Student: The target is the ascorbate-specific PTS system EIIA component from Aquiluna: MLSSAFGPNSIAIARERIDWVSAITQAIGLLQLDDRVGIAYLDEVLAANQELGPYFVVAPGIAIVHAKPSRSVKAVGFALLRLDYPVASGSHNDPVKLVFAFCAKDAESHLELLAEFATLLSSEGNVNLLLNASALSEIRDVINA

The starting minibinder is: SRKERALYIYQHLVLSKMLDEGFSAEAIRKALREAKDNFSIEDAERVEVTAEKGGEEKALVFDLSKYLKRQ

Backbone model:
Amino acid sequence: MLSSAFGPNSIAIARERIDWVSAITQAIGLLQLDDRVGIAYLDEVLAANQELGPYFVVAPGIAIVHAKPSRSVKAVGFALLRLDYPVASGSHNDPVKLVFAFCAKDAESHLELLAEFATLLSSEGNVNLLLNASALSEIRDVINA
Amino acid sequence: SRKERALYIYQHLVLSKMLDEGFSAEAIRKALREAKDNFSIEDAERVEVTAEKGGEEKALVFDLSKYLKRQ
Repeated sequence: MLSSAFGPNSIAIARERIDWVSAITQAIGLLQLDDRVGIAYLDEVLAANQELGPYFVVAPGIAIVHAKPSRSVKAVGFALLRLDYPVASGSHNDPVKLVFAFCAKDAESHLELLAEFATLLSSEGNVNLLLNASALSEIRDVINA
Repeated sequence: SRKERALYIYQHLVLSKMLDEGFSAEAIRKALREAKDNFSIEDAERVEVTAEKGGEEKALVFDLSKYLKRQ
């Protein structure tokens, strides 16, 4: 599981309707709160989103936002922002409800994060629990299982 | 670098495609490793990874050129 990459502030639910850029900002903010990235990382992610479009959206309702490894990454990290009001990103997989964020220090740790994410997302039961959870503890239980 | 950036995009596309087609997590992990080890930016219009599903070997083909032109 991804539990070793999650910190104490890594999971949040956005209870209000927010737009896609705000969702990215809040998700990266969780990594900042856990001291996984410095201030420049958000700008790097937003630049990638603007330049490359919504390739971050990897499955129906699910995005994994990140920038390439850089000096702004202090430690490997993974976070989840779950949206009560799904948002349009411009992807054919819209609307997005699960906004995962990660940061990696190098190509190997980047690969390992994606591989662990594949394990999480391959379980339809776990994905459905994440999509429908009403409390942070329910989300935390899925991530920590 | 330009190659490094393209690799990270490619790995996301591999993940997305394989999830959509119902590949196992083990198959996805192997394909992501293959992508990292074998990636060449020289062939961006036709990048390929081989993966197994249900005992059958399948080729998954990707065109990365649109992502490389948005520098």

Tutor: Every structure and outcome here is a computed prediction, not a measurement.

Student: Would L32V+Y67G likely compromise the binder's hold on the target?

Tutor: Yes, likely severely. The binder's Leu32 rests against target Leu111 and Leu114, and its Tyr67 against target Tyr55. The variant has no reliable pose, perhaps because both swaps remove nonpolar surface.

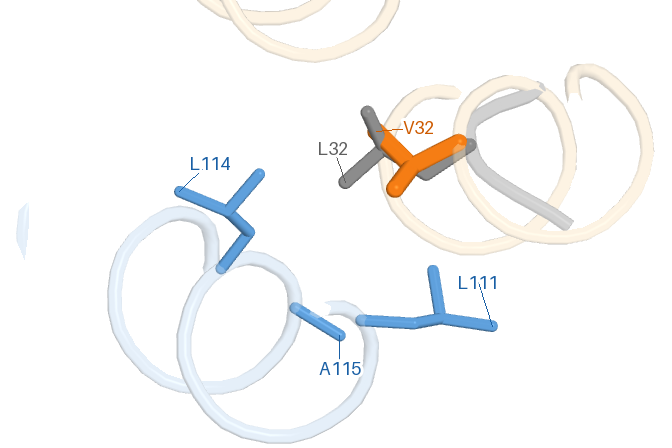
L32V overlaid on the earlier pose near target Leu111 and Leu114, with the old side chain gray, the new orange and target residues blue. Each close-up shows one of several predicted models, with close polar atoms joined by dashes; the text goes by what most predictions agree on, which may be fewer bonds.

Student: Predict the outcome of L19A+R29K on complex formation.

Tutor: It is predicted to be strongly disfavoured. The binder's Leu19 touches target Leu121, while its Arg29 hydrogen-bonds to target Thr119 and the Ala115 backbone. Shorter side chains may not reach, but there is no dependable pose to check.

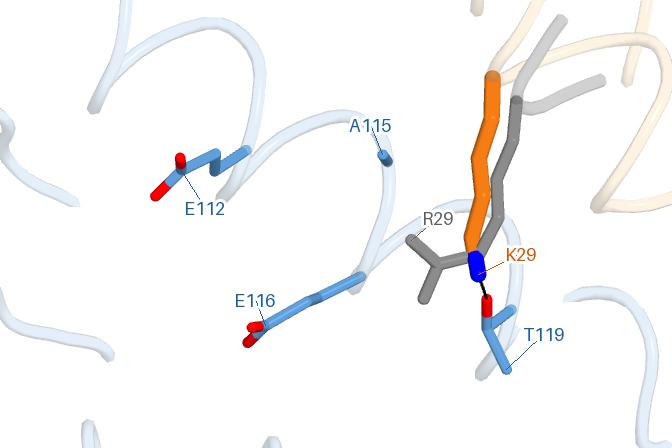
R29K near target Ala115 and Thr119.

Student: Is R29K+R33K a weaker or stronger partner?

Tutor: Weaker, the predictions suggest. Binder Lys29 keeps the bond to target Thr119 but loses the backbone bond. Binder Lys33 loses arginine's salt bridge to target Glu108 and only grazes Leu111. Keeping the charge apparently isn't enough.

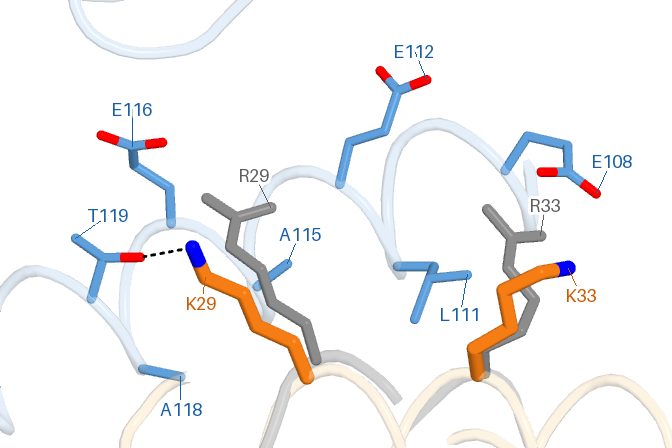
R29K+R33K near target Glu108, Leu111 and Thr119.

Student: Say what R5Q+K36Q does to the interaction.

Tutor: It is predicted to tighten it, and this becomes the baseline. Salt bridges to target Glu51 and Glu108 disappear. The binder's Gln5 grazes target Lys68, and its Gln36 stays against target Leu111. Neutral glutamine may sit more comfortably near positive Lys68. Binder Arg29 also trades its hydrogen bonds for a bridge to target Glu112.

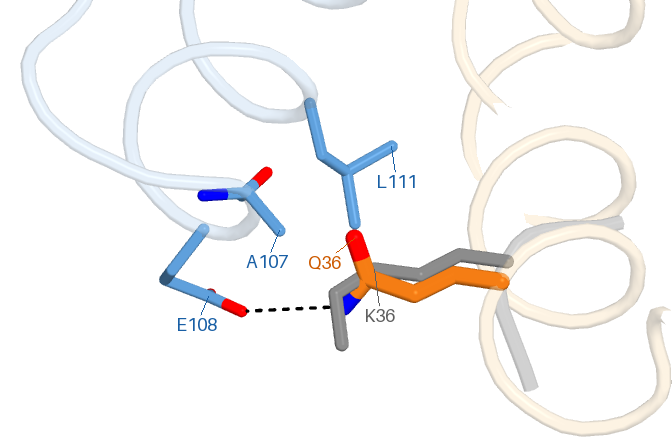
K36Q near target Ala107, Glu108 and Leu111.

Student: Is the binder worse than the baseline after Y8S+R33A?

Tutor: Yes, it is predicted to bind far worse, without a settled pose. Binder Tyr8 lies against target Lys68, Pro69 and His110, and binder Arg33 bridges to target Glu108 and Glu112. Such small replacements probably cannot fill those roles.

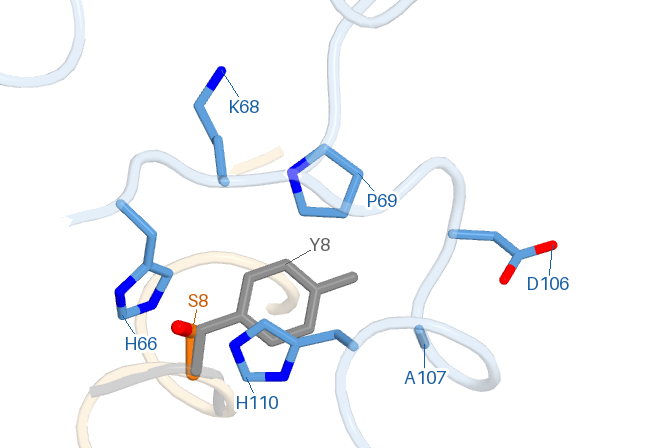
Y8S overlaid on the earlier pose near target Lys68, Pro69 and His110.

Student: Is binding enhanced by Q36L+R46N?

Tutor: Yes, predicted binding is enhanced, and both swaps join the baseline. Binder Leu36 touches target Ala107 as well as Leu111, a nonpolar patch suited to leucine. Binder loop position 46 makes no lasting contact either way, so Leu36 is the likelier cause, though this round doesn't isolate it.

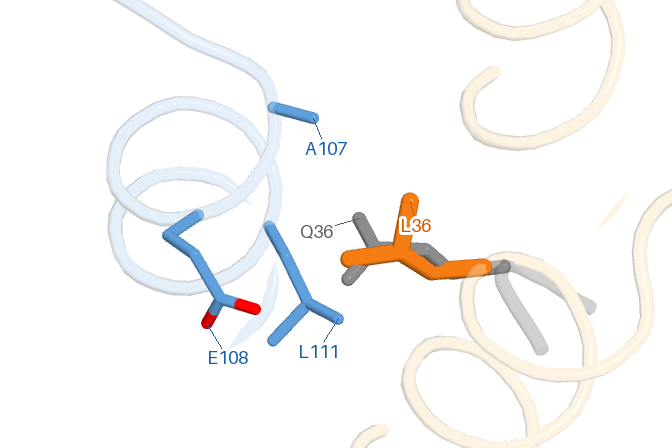
Q36L near target Ala107 and Leu111.

Student: Would Q5R+Q11M likely compromise the hold?

Tutor: Yes, probably badly, and no trustworthy pose emerges. Methionine cannot replace binder Gln11's hydrogen bond to target His110, and arginine restores a positive charge where binder Gln5 meets target Lys68. Either could hurt.

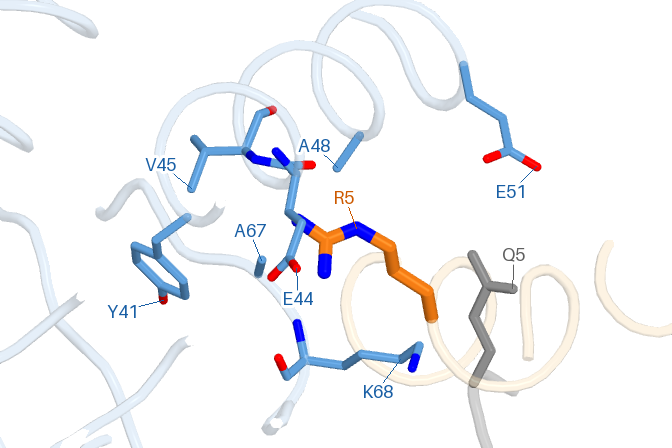
Q5R overlaid on the earlier pose near target Glu51 and Lys68.

Student: What is predicted for complex formation with Q11M+D43N?

Tutor: It is predicted to be strongly disfavoured, with the pose uncertain. Binder Asp43 sits in a loop without steady target contact, so suspicion falls on removing the bond to target His110.

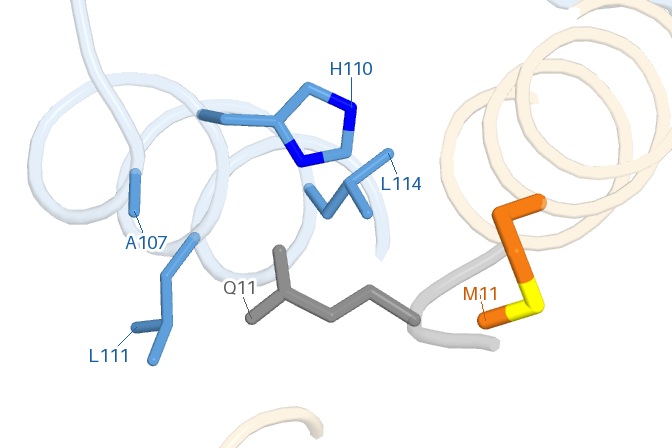
Q11M overlaid on the earlier pose near target His110.

Student: Does S16T+L19Y make a weaker or stronger partner?

Tutor: Much weaker, as modelled. Binder Thr16 touches target Val58, as serine does. Binder Tyr19 exchanges target Val58 for Ala59, keeps Leu121 and hydrogen-bonds to its backbone. Elsewhere, binder Arg29 loses a bridge to target Glu116. The added bulk may disturb the fit.

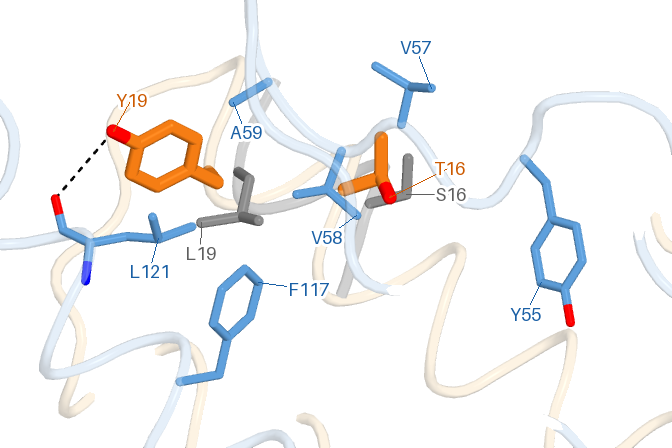
S16T+L19Y near target Val58, Ala59 and Leu121.

Student: What does Q11M+H12Q do to the interaction?

Tutor: It is expected to loosen it greatly. Binder His12 nestles against target Tyr55, Phe56 and His66, bonding to the Tyr55 backbone. Removing that ring along with binder Gln11's hydrogen bond may be why no clear pose forms.

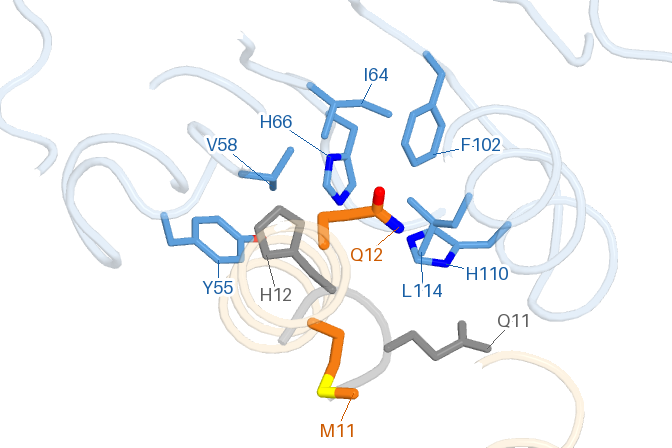
Q11M+H12Q overlaid on the earlier pose near target Tyr55, His66 and His110.

Student: Is S16Y+L36A a worse binder than the baseline?

Tutor: Yes, far worse by prediction, with no reliable placement. Tyrosine may crowd the spot where binder Ser16 meets target Val58, while alanine would cover less of target Ala107 and Leu111.

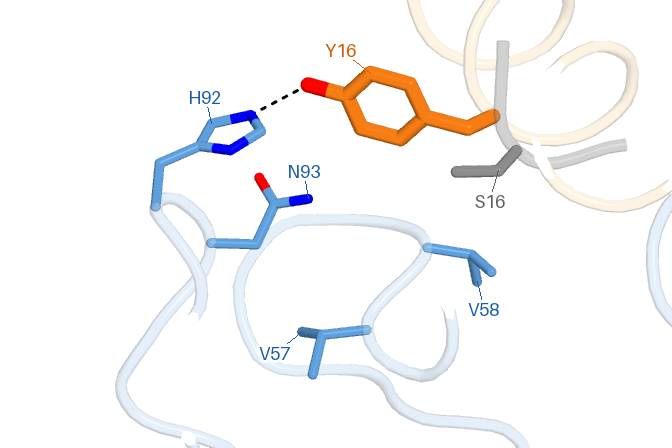
S16Y near target Val58 and His92.

Student: Does L7F+H12S enhance binding?

Tutor: No, predicted binding is essentially unaltered, so the baseline stays. Binder position 7 only brushes target Ala107 with either residue. Binder Ser12 keeps just the packing against target Tyr55, and the binder's Gln11 loses its hydrogen bond. New contacts, including binder Glu4's bridge to target Lys68, may compensate.

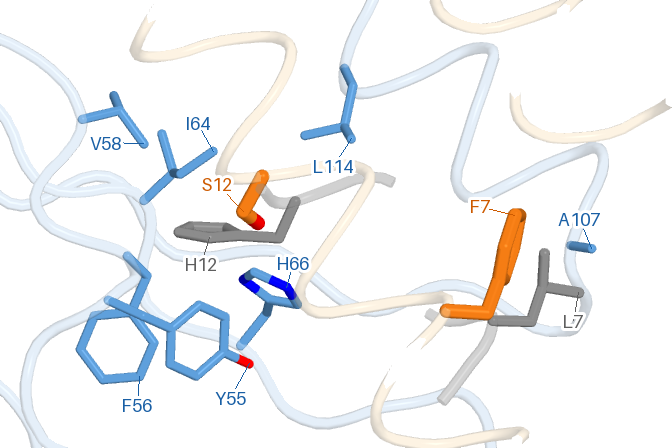
L7F+H12S near target Tyr55, His66 and Ala107.

Student: Would Y8I+L36F likely compromise the hold?

Tutor: Yes, likely by a lot. Binder Ile8 gains target His66 but loses tyrosine's contacts with Pro69 and Ala107, including a backbone hydrogen bond. Binder Phe36 keeps leucine's partners. The lost tyrosine seems the clearer cost, though phenylalanine's bulk may contribute.

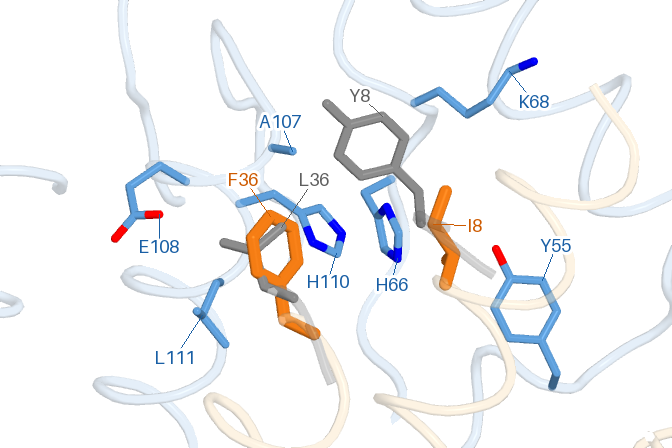
Y8I+L36F near target His66, Ala107 and Leu111.

Student: Predict how R29K+R33Y affects complex formation.

Tutor: It is predicted to be strongly disfavoured. The binder's arginines bridge to target Glu108, Glu112 and Glu116. The replacements still touch target Ala115 and Leu111, and lysine bonds to target Thr119, but those bridges vanish, which plausibly explains the drop.

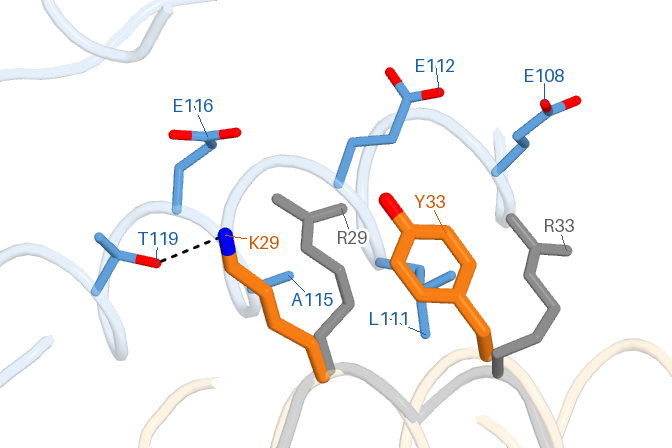
R29K+R33Y near target Glu108, Glu112 and Glu116.

Student: Is H12D+N46E a weaker or stronger partner?

Tutor: Weaker, it appears from the prediction. Binder Asp12 hydrogen-bonds to target Tyr55, His66 and His110 but loses histidine's packing against Phe56 and His66. Burying a charge may cost more than those bonds repay. Binder position 46 still has no steady partner.

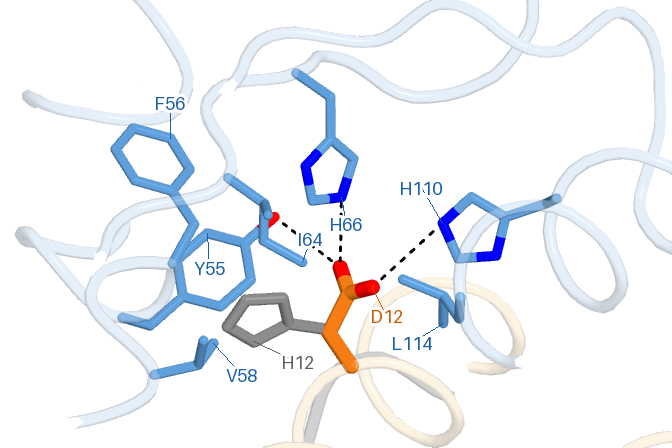
H12D near target Tyr55, His66 and His110.

Student: Say what Q5R+L36E does to the interaction.

Tutor: It sharply loosens the modelled interaction. Binder Arg5 regains its bridge to target Glu51, but binder Glu36 loses target Ala107 and sits close to Glu108, where the like charges probably repel.

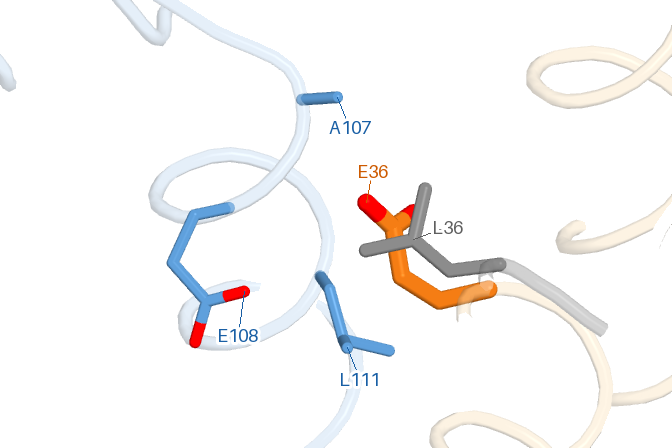
L36E near target Glu108 and Leu111.

Student: Is the binder worse than the baseline after Q11M+H12N?

Tutor: Yes, it is predicted to bind far worse, with no convincing pose. The binder gives up the glutamine bonded to target His110 and the ring against target Tyr55. Every Met11 variant fares this way, which implicates methionine, although it never appears alone.

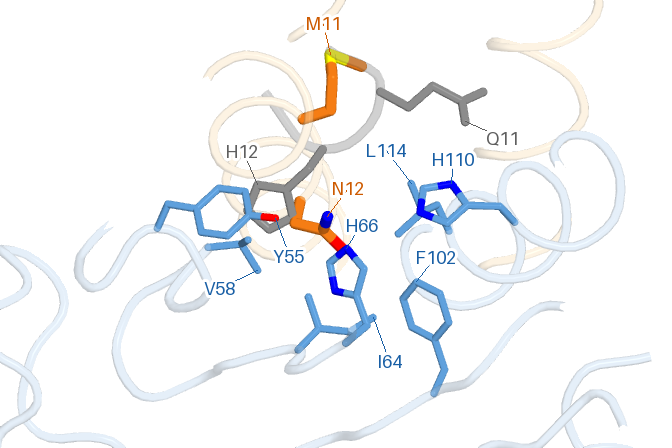
Q11M+H12N overlaid on the earlier pose near target Tyr55, His66 and His110.

Student: Is binding enhanced by S16G+L36I?

Tutor: No, predicted binding is greatly diminished. Binder Gly16 hardly reaches target Val58, and binder Ile36 keeps target Leu111 but loses Ala107. Glycine may also destabilize the binder's first helix.

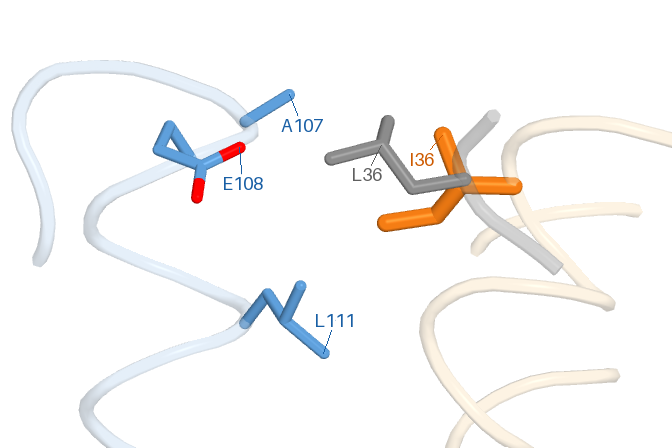
L36I near target Ala107 and Leu111.

Student: Which design is best overall?

Tutor: The one carrying R5Q+K36L+R46N, predicted to bind far better than the start, with a confidently modelled interface: SRKEQALYIYQHLVLSKMLDEGFSAEAIRKALREALDNFSIEDAENVEVTAEKGGEEKALVFDLSKYLKRQ

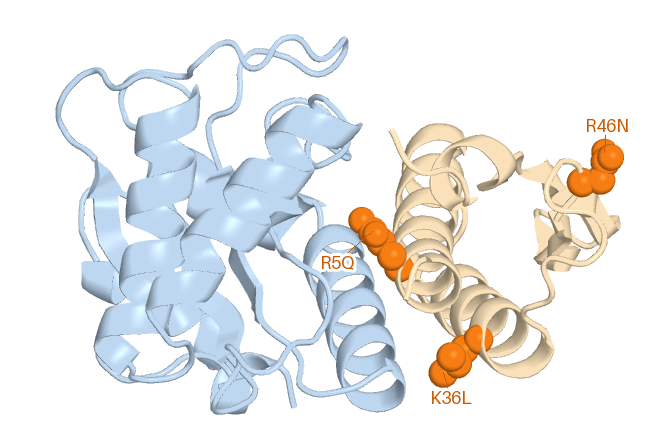
The final complex, with the target pale blue, the binder pale orange and the side chains of R5Q+K36L+R46N as orange spheres.

Student: What does this target want from a binder?

Tutor: On the binder's first helix, the predictions favor neutral Gln5 beside target Lys68, aromatic Tyr8 reaching target Pro69 and Ala107, and polar Gln11 by target His110. The binder's small Ser16 and nonpolar Leu19 suit the surface around target Val58. Binder His12 fits against target Tyr55, though serine is tolerated alongside L7F.

On the binder's second helix, they favor Leu32 and Leu36 over target Ala107, Leu111 and Leu114, and arginines at 29 and 33 facing the target's glutamates.

Because the swaps come in pairs, these preferences are inferences. The predictions argue against methionine at binder position 11, acids at 12 or 36, extra bulk at 16 and 19, shrinking the nonpolar contacts, and replacing the arginine pair.